# Designing a minibinder against a Paenibacillus DinB family protein

The target is a DinB family protein from Paenibacillus.

Target sequence: MDSKQAFTRFEELSQDYITTIKRYSYEDLLFKPSPTSWSLGELNNHVVGTGFIQMETLMNCRTAAALPKKKSWSGRIVYFIGSIPPIKVKMPETIEHTPFQPCSKEQLLERWHSFLNTMRELETLVSTIPRDQKMKQPYLGYLNAEEWYEHIVMHVAHHLRQQTRIERVLRKRIQDHN

Starting minibinder: QEEEEEELVLTKEDLKEFKEAAEQLGMGPLFEKALKAYKKKHGKKKIRFAAFMKEFKRAEAEEEAQ

Structure prediction before any mutation:
């Protein structure tokens, strides 16, 4: 998937997230389905926040040493398939972090628009960064700028399934409202 | 890397690492299904990465359809 196709896909995905945010009140966005599950607000902050970290890492490819490092076996699988599968834990699960709740609905939407605008700007830039200049992703191995750009889109797409599940629970709660 | 990946013949160690990676991704059953299908079509030797990945992707598509 080239960067133009990746941005087109990203734009579609971002609209799904934005439309969902606009559908609910701020208070509903903060609702947690369980103590160990994320709210829509927390999920969206995670997706956007991770996106910005990944874009910063992408840009660091500009100054990375040209090394013969490659993707891991997990990276080879993910990129051949073109998607991040649902991750299944084979060992006892550990809770790594809970993202912050958004400060407001408006701030969350502004963060999404900023993410979208930055991805639009990067679309033409990533092809100018040498493909042998790579930054390590902990699970996928060494990725060049074009691969990082695609990875950002895969991560956004991956979490959309989780957003749908959370939204279903939230809609049922609203139906059962007091 | 596309050209290198198509010509890559998996050693026994590569296959072990591939299996472990597939399991970490929650795709262990798909790996086993793909390996069985590959051996049925191509015999017991030389596992070529690209050809194996085609069986892997086919197995995934079948699970999605079910």
């Amino acid at each position: 998937m080239d960067s133009k196709q990746a941005f087109t896909r990203f734009e579609e995905l971002s609209q799904d997230y934005i439309t969902t945010i606009k559908r609910y009140s701020y208070e509903d966005l903060l609702f947690k389905p369980s103590p160990t599950s994320w709210s829509l607000g927390e999920l969206n902050n995670h997706v956007v926040g991770t996106g910005f970290i990944q874009m910063e890492t992408l840009m660091n490819c500009r100054t990375a040493a040209a090394l013969p490092k490659k993707k891991s076996w997990s990276g080879r699988i993910v990129y051949f398939i073109g998607s991040i599968p649902p991750i299944k834990v084979k060992m006892p699960e550990t809770i790594e972090h809970t993202p912050f709740q958004p400060c407001s609905k408006e701030q969350l939407l502004e963060r999404w628009h900023s993410f979208l605008n930055t991805m639009r700007e990067l679309e033409t830039l990533v092809s100018t960064i040498p493909r042998d200049q790579k930054m390590k992703q902990p699970y996928l191995g060494y990725l060049n700028a074009e691969e990082w750009y695609e990875h950002i889109v895969m991560h956004v797409a991956h979490h959309l399934r989780q957003q749908t599940r959370i939204e279903r629970v939230l809609r049922k709660r609203i139906q059962d409202h007091n | 890397q596309e050209e290198e990946e198509e010509e890559l013949v998996l050693t026994k160690e590569d296959l072990k690492e591939f299996k472990e990676a597939a399991e970490q991704l929650g795709m262990g059953p798909l790996f086993e299904k793909a390996l069985k299908a590959y051996k049925k079509k191509h015999g017991k030797k030389k596992i070529r990465f690209a050809a194996f990945m085609k069986e892997f992707k086919r197995a995934e598509a079948e699970e999605e359809a079910q």

All structures and effects on binding described here are computed rather than measured.

## The rim of the interface

The first trial makes two mutations in the binder, L25E and M27V. Leu25, in helix 2, lies against the target's Ser74, Ile77, Val78 and Pro85, while Met27, in helix 3, covers its Ile81 and Pro85. The variant is predicted to fall far short of the starting design, which remains the reference, the best design so far. No reliable binding mode emerges. A carboxylate on this largely nonpolar patch is probably costly, though the shorter valine may contribute.

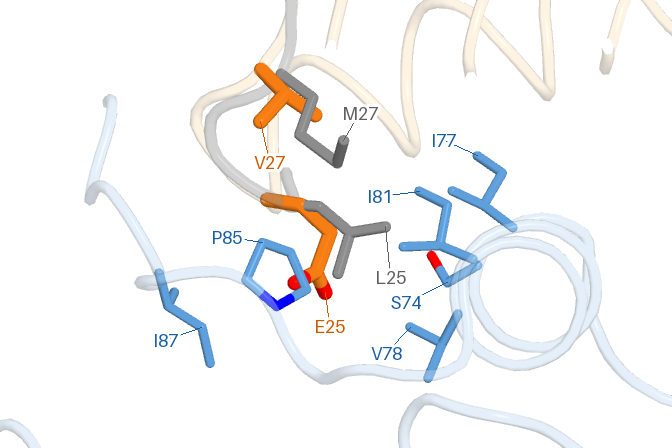
L25E and M27V laid onto the earlier pose near the target's Ile77, Val78 and Pro85, with old side chains gray, new ones orange and target residues blue. The close-ups each come from a single predicted structure, whose polar contacts are dashed; the text follows the consensus of the predictions, so the two can differ.

The next trial pairs L8Q with E60L. The binder's loop residue Leu8 rests on the target's Trp73, and Glu60, in helix 4, only grazes the target's Ile81. Predicted binding improves, and this variant becomes the reference. Gln8 hydrogen-bonds to the target's Arg76, Leu60 packs against Ile81, and the binder's Met53 gains contact with the target's Ile77. Each new side chain suits its partner, so either could be responsible.

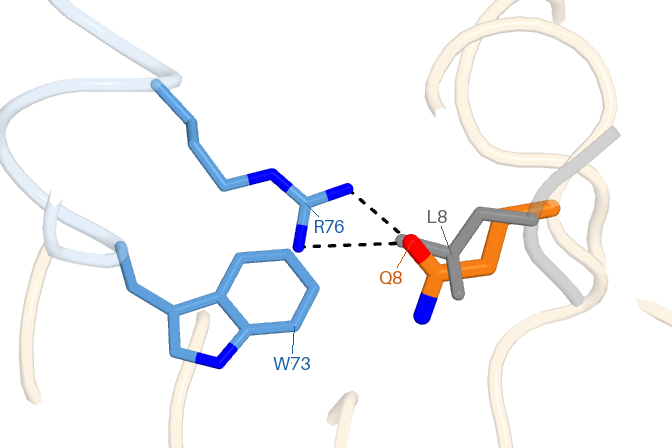
L8Q beside the target's Trp73 and Arg76.

L10K and L25M change two binder leucines, the first on the target's Trp73 and the second on its Ser74, Ile77 and Val78. The modeled complex is destabilized, and neither mutation is kept. Lys10 finds no lasting partner, while Met25 trades Val78 for the target's Pro85 and Tyr139. The binder's Gln8 and Phe49 also lose Arg76, and its Ala21 loses Ser74. Uncovering part of the tryptophan may be the cost, but so may the shifted packing.

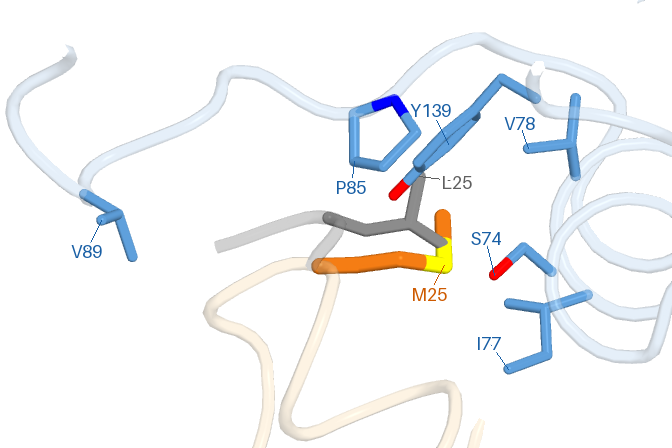
L25M among the target's Ser74, Ile77, Val78, Pro85 and Tyr139.

## Trp73, Ser74 and the binder's loops

A21D alters a helix 2 alanine that sits against the target's Trp73 and Ser74. The binder's predicted hold is weaker, so the alanine stays. Asp21 hydrogen-bonds to the backbone of Trp73 and makes a backbone hydrogen bond with Ser74. However, the binder's Glu17 loses Trp73 and its Leu25 loses Ile77, despite new contacts farther out with the target's Tyr139 and Pro85. The site seems too cramped to take aspartate without disturbing its neighbors.

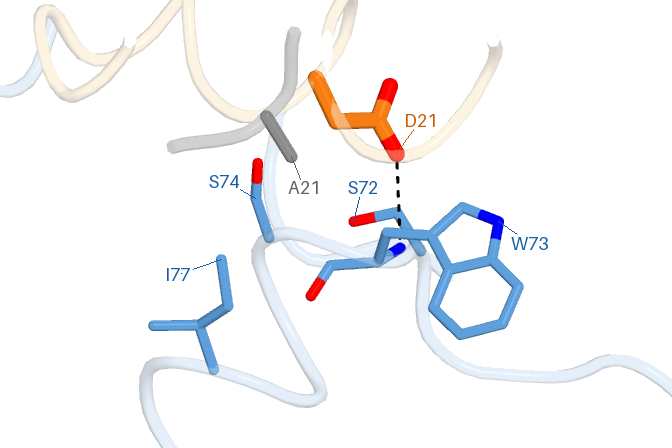
A21D next to the target's Ser72, Trp73, Ser74 and Ile77.

K46P replaces a binder loop lysine that has no persistent contact with the target. Predicted affinity is essentially unaltered, and the reference stands. The proline makes no lasting contact either, so this position probably matters little to binding.

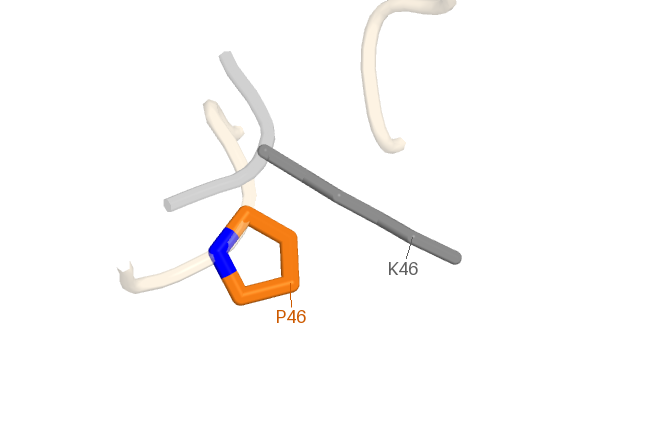
K46P, with no target residue near enough to draw.

The following trial combines L10E, D14E, F18L and M53K. The binder's Leu10, Asp14 and Phe18 all touch the target's Trp73, Phe18 also reaches Ile77, and Met53 lies on the target's Ile77 and Phe80. The predicted complex is far weaker, and the set is discarded. The binder has no well-defined placement. Two new charges at nonpolar contacts are plausible causes, although the four mutations cannot be separated here.

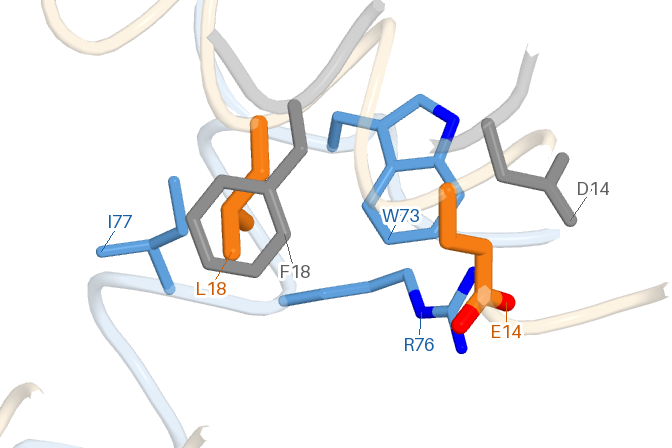
F18L and D14E laid onto the earlier pose beside the target's Trp73, Arg76 and Ile77.

## Along the helix from Trp73 to Ile81

E5Y, E17L, F56W and L60F are tried together. The binder's Glu5 forms a salt bridge with the target's Arg76, Glu17 packs against and hydrogen-bonds to Trp73, and Phe56 and Leu60 both lean on Ile81. The set is predicted to underperform the reference and is dropped. Tyr5 loses the arginine, and Leu17 keeps only the packing. Trp56 and Phe60 still touch Ile81, and Trp56 also reaches the target's Ile77, which the binder's Met53 gives up. The larger rings apparently do not compensate for the lost interactions.

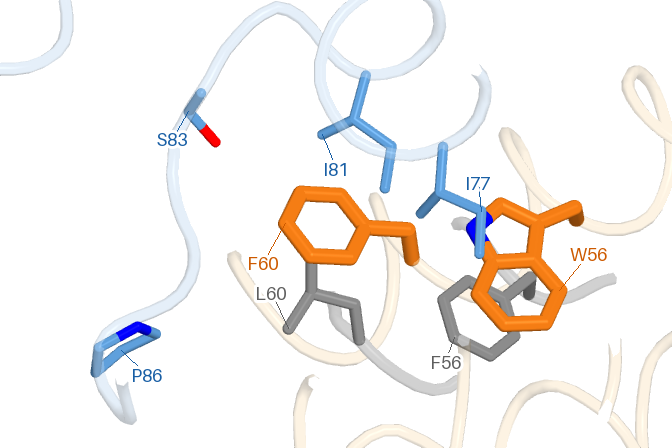
F56W and L60F near the target's Ile77, Ile81, Ser83 and Pro86.

Next come Q8L, Y38W, K57M and L60E. In the binder, Gln8 hydrogen-bonds to the target's Arg76, Tyr38 has no regular partner, Lys57 lies on the target's Phe80 and Leu60 on its Ile81. Computed binding deteriorates, and the reference is unchanged. Leu8 returns to Trp73, Met57 stays on Phe80, and neither Trp38 nor Glu60 engages the target. The set undoes both mutations accepted earlier, which likely explains the loss without showing which matters more.

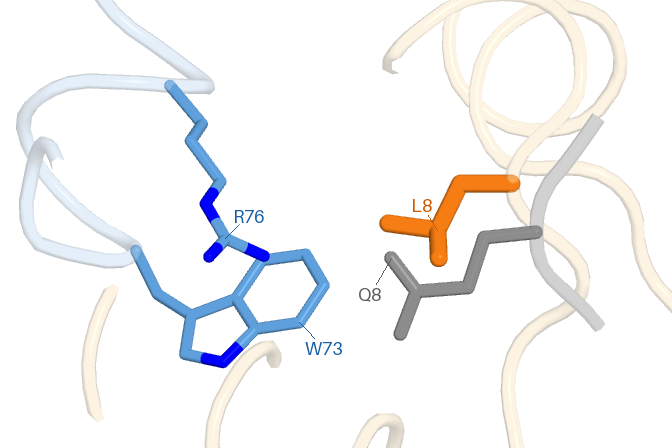
Q8L beside the target's Trp73 and Arg76.

M53H changes only the helix 4 methionine that spans the target's Ile77 and Phe80. In the model the complex is destabilized, so Met53 is retained. Histidine keeps Phe80 but misses Ile77. A flexible, nonpolar chain presumably fits between the two better than a rigid, polar ring.

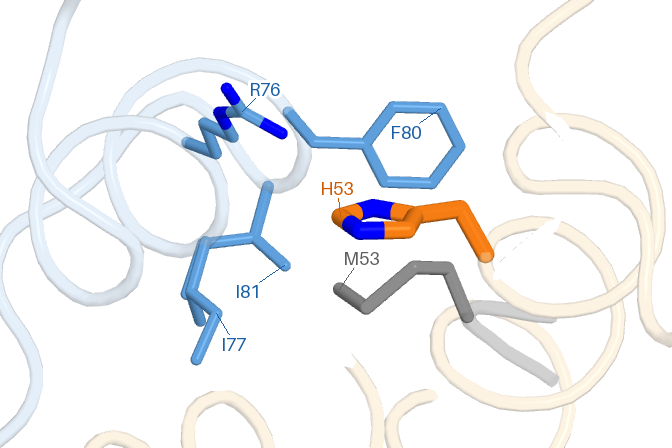
M53H among the target's Arg76, Ile77, Phe80 and Ile81.

Another trial brings together F18L, A21G, L25F and K57L. The binder's Phe18, Ala21 and Leu25 line the target's helix at Trp73, Ser74, Ile77 and Val78, and Lys57 rests on its Phe80. The predicted hold is much weaker, and the variant is set aside. No dependable pose remains to interpret. A bulky ring at position 25 could crowd the helix, but this trial does not isolate it.

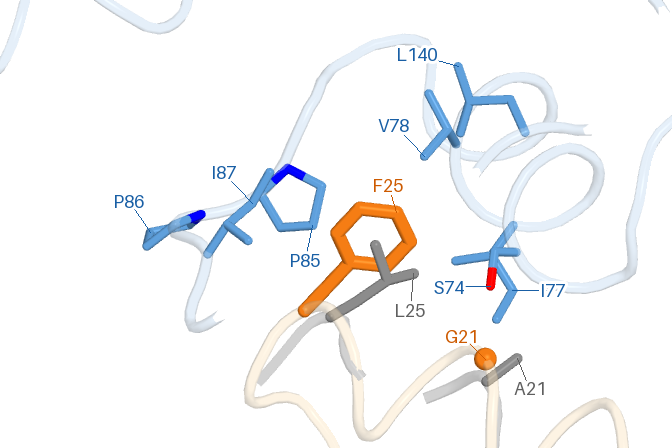
L25F and A21G near the target's Ser74, Ile77, Val78 and Pro85.

E5K and F56R replace the binder's salt-bridge partner for the target's Arg76 and the ring that lies on the target's Ile81. Predicted affinity drops sharply, and both are rejected. The model cannot place the binder with confidence. Lys5 would put like charges together and Arg56 would bring a charge to a nonpolar surface, so either may be at fault.

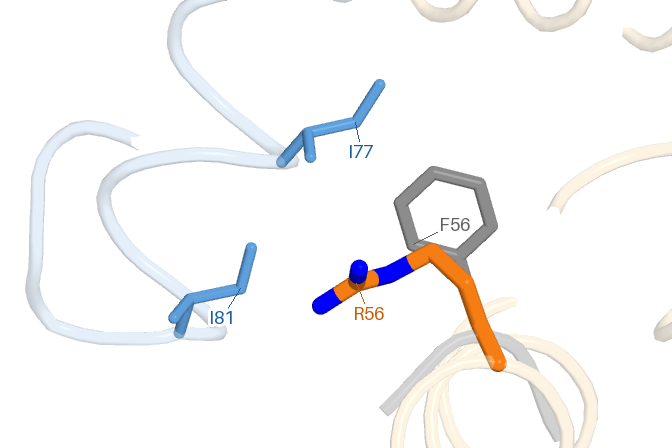
F56R beside the target's Ile77 and Ile81.

## The aromatic contacts at Phe80 and Trp73

A50G removes a methyl group in the binder's helix 4 that just brushes the target's Phe80. The predicted complex is tighter, and this becomes the reference. Gly50 is equally marginal to the interface, so the contacts do not explain the gain.

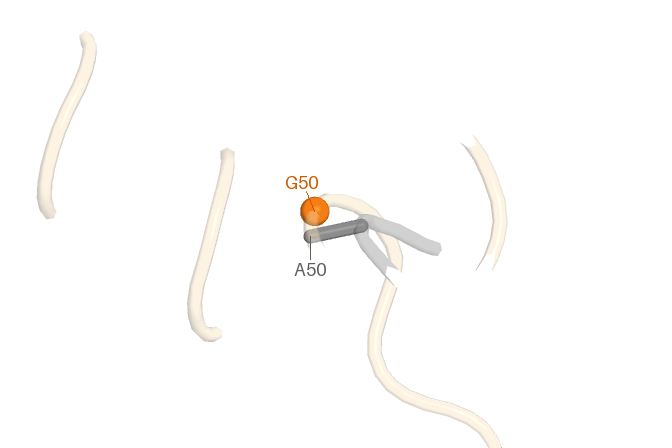
A50G, with no target residue close enough to show.

F18L is now tried alone, at the binder position that packs against the target's Trp73 and Ile77. It is predicted to outperform the reference and is carried forward. Leu18 keeps both partners, although the binder's Phe56 loses a contact with Ile77. The smaller side chain may simply fit better. This also suggests that the two earlier sets containing F18L suffered from their other mutations.

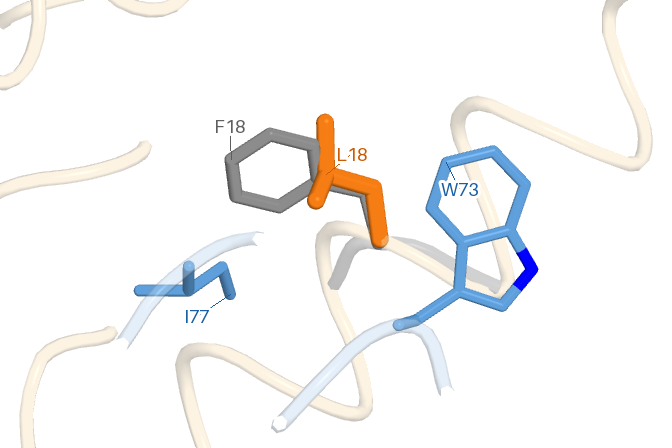
F18L against the target's Trp73 and Ile77.

T11S, E17H, A21G and K54E follow as a group. The binder's Thr11 has no steady partner, Glu17 packs against and hydrogen-bonds to the target's Trp73, Ala21 touches Trp73 and Ser74, and Lys54 skims the target's Phe80. Predicted binding improves, and all four join the reference.

Ser11 stays clear of the target, His17 packs on Trp73 without the hydrogen bond, and Glu54 settles against Phe80. Gly21 makes a backbone hydrogen bond with Ser74, and the binder's Gln24 also bonds to that serine. Meanwhile the binder's Met27 loses the target's Ile81, and its Phe49 loses Trp73. Glycine may let helix 2 approach more closely, but A21G was also in a set that fared badly, and no single mutation can be credited.

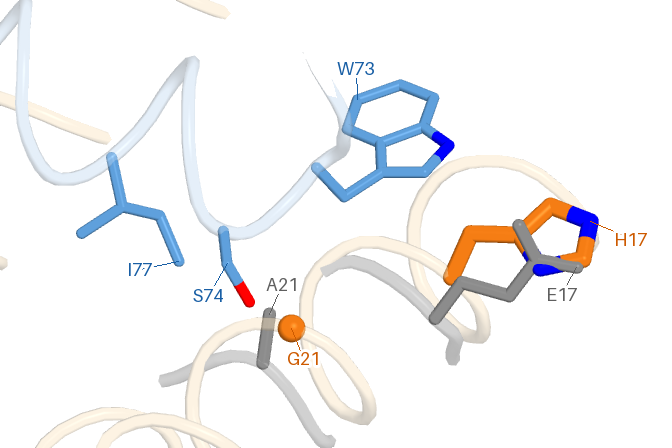
A21G and E17H by the target's Trp73, Ser74 and Ile77.

L10F and K57G alter the binder's leucine on the target's Trp73 and its lysine on the target's Phe80. The modeled complex is severely destabilized, and the pair is not kept. No convincing pose is found. Phenylalanine may crowd the tryptophan, while glycine removes the chain covering Phe80 and could loosen helix 4.

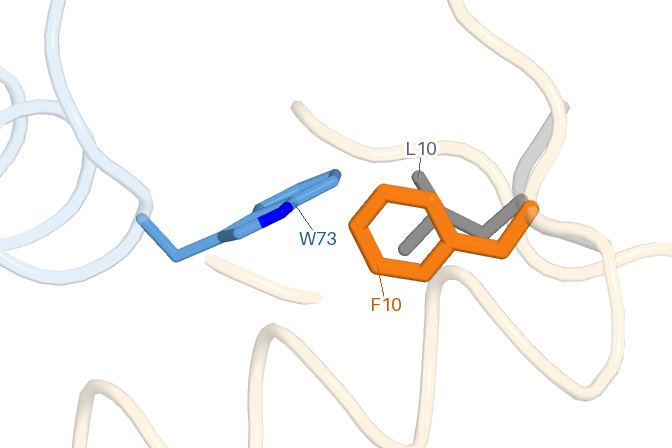
L10F next to the target's Trp73.

F49M and F56G replace two rings in the binder's helix 4, Phe49 against the target's Arg76 and Phe56 in slight contact with its Ile77. The predicted hold is far weaker, and the reference stays. Again the binder has no reliable position. Since Phe56 hardly touches the target by now, these rings may also support the binder's own fold.

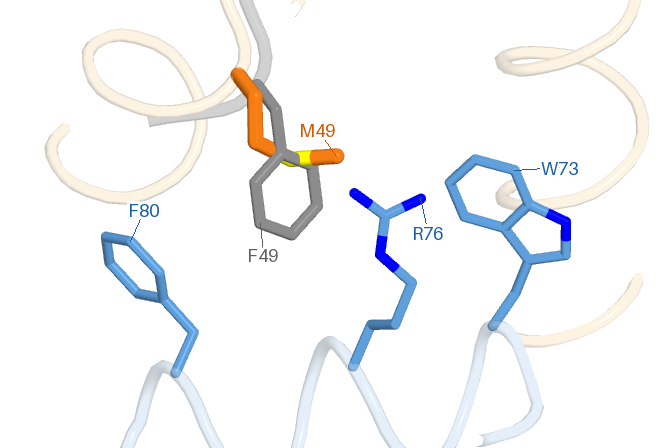
F49M laid onto the earlier pose near the target's Trp73, Arg76 and Phe80.

## The final interface

The best design carries L8Q, T11S, E17H, F18L, A21G, A50G, K54E and E60L. It is predicted to bind far better than the starting design, with a confidently modeled interface.

Final sequence: QEEEEEEQVLSKEDLKHLKEGAEQLGMGPLFEKALKAYKKKHGKKKIRFGAFMEEFKRALAEEEAQ

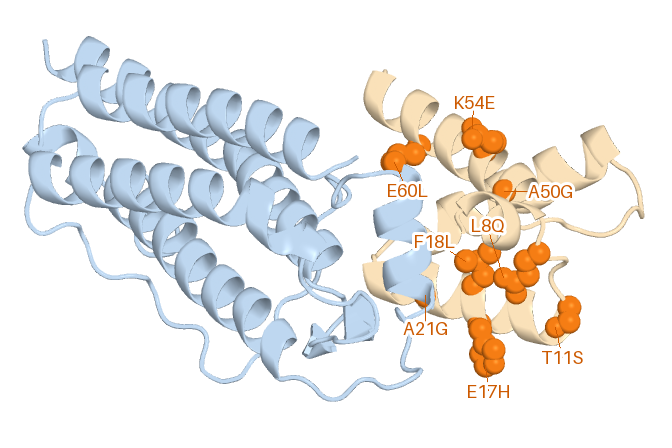
The whole final complex, with the target pale blue, the binder pale orange and side chains that differ from the start as orange spheres.

The predictions favor a binder that covers the target's helical surface from Trp73 to Ile81 with closely fitting, mostly nonpolar side chains. The binder's Leu10, His17 and Leu18 surround Trp73, Leu25 covers Ile77 and Val78, Met53 spans Ile77 and Phe80, and Leu60 meets Ile81. The evidence is clearest at positions 18 and 53, where single mutations favor leucine over phenylalanine and methionine over histidine.

Polar groups are favored where they have a partner: the binder's Glu5 and Gln8 at the target's Arg76, and Gln24 at its Ser74. Small residues suit binder positions 21 and 50. The best design also keeps Phe49 and Phe56, and lays the long chains of Glu54 and Lys57 against the target's Phe80.

The predictions argue against charges at binder positions 10, 21, 25, 53 and 56, giving up the acid at position 5, larger rings at existing nonpolar contacts, and glycine at 56 or 57. Most of these warnings come from combined mutations, so they are less certain for any one position.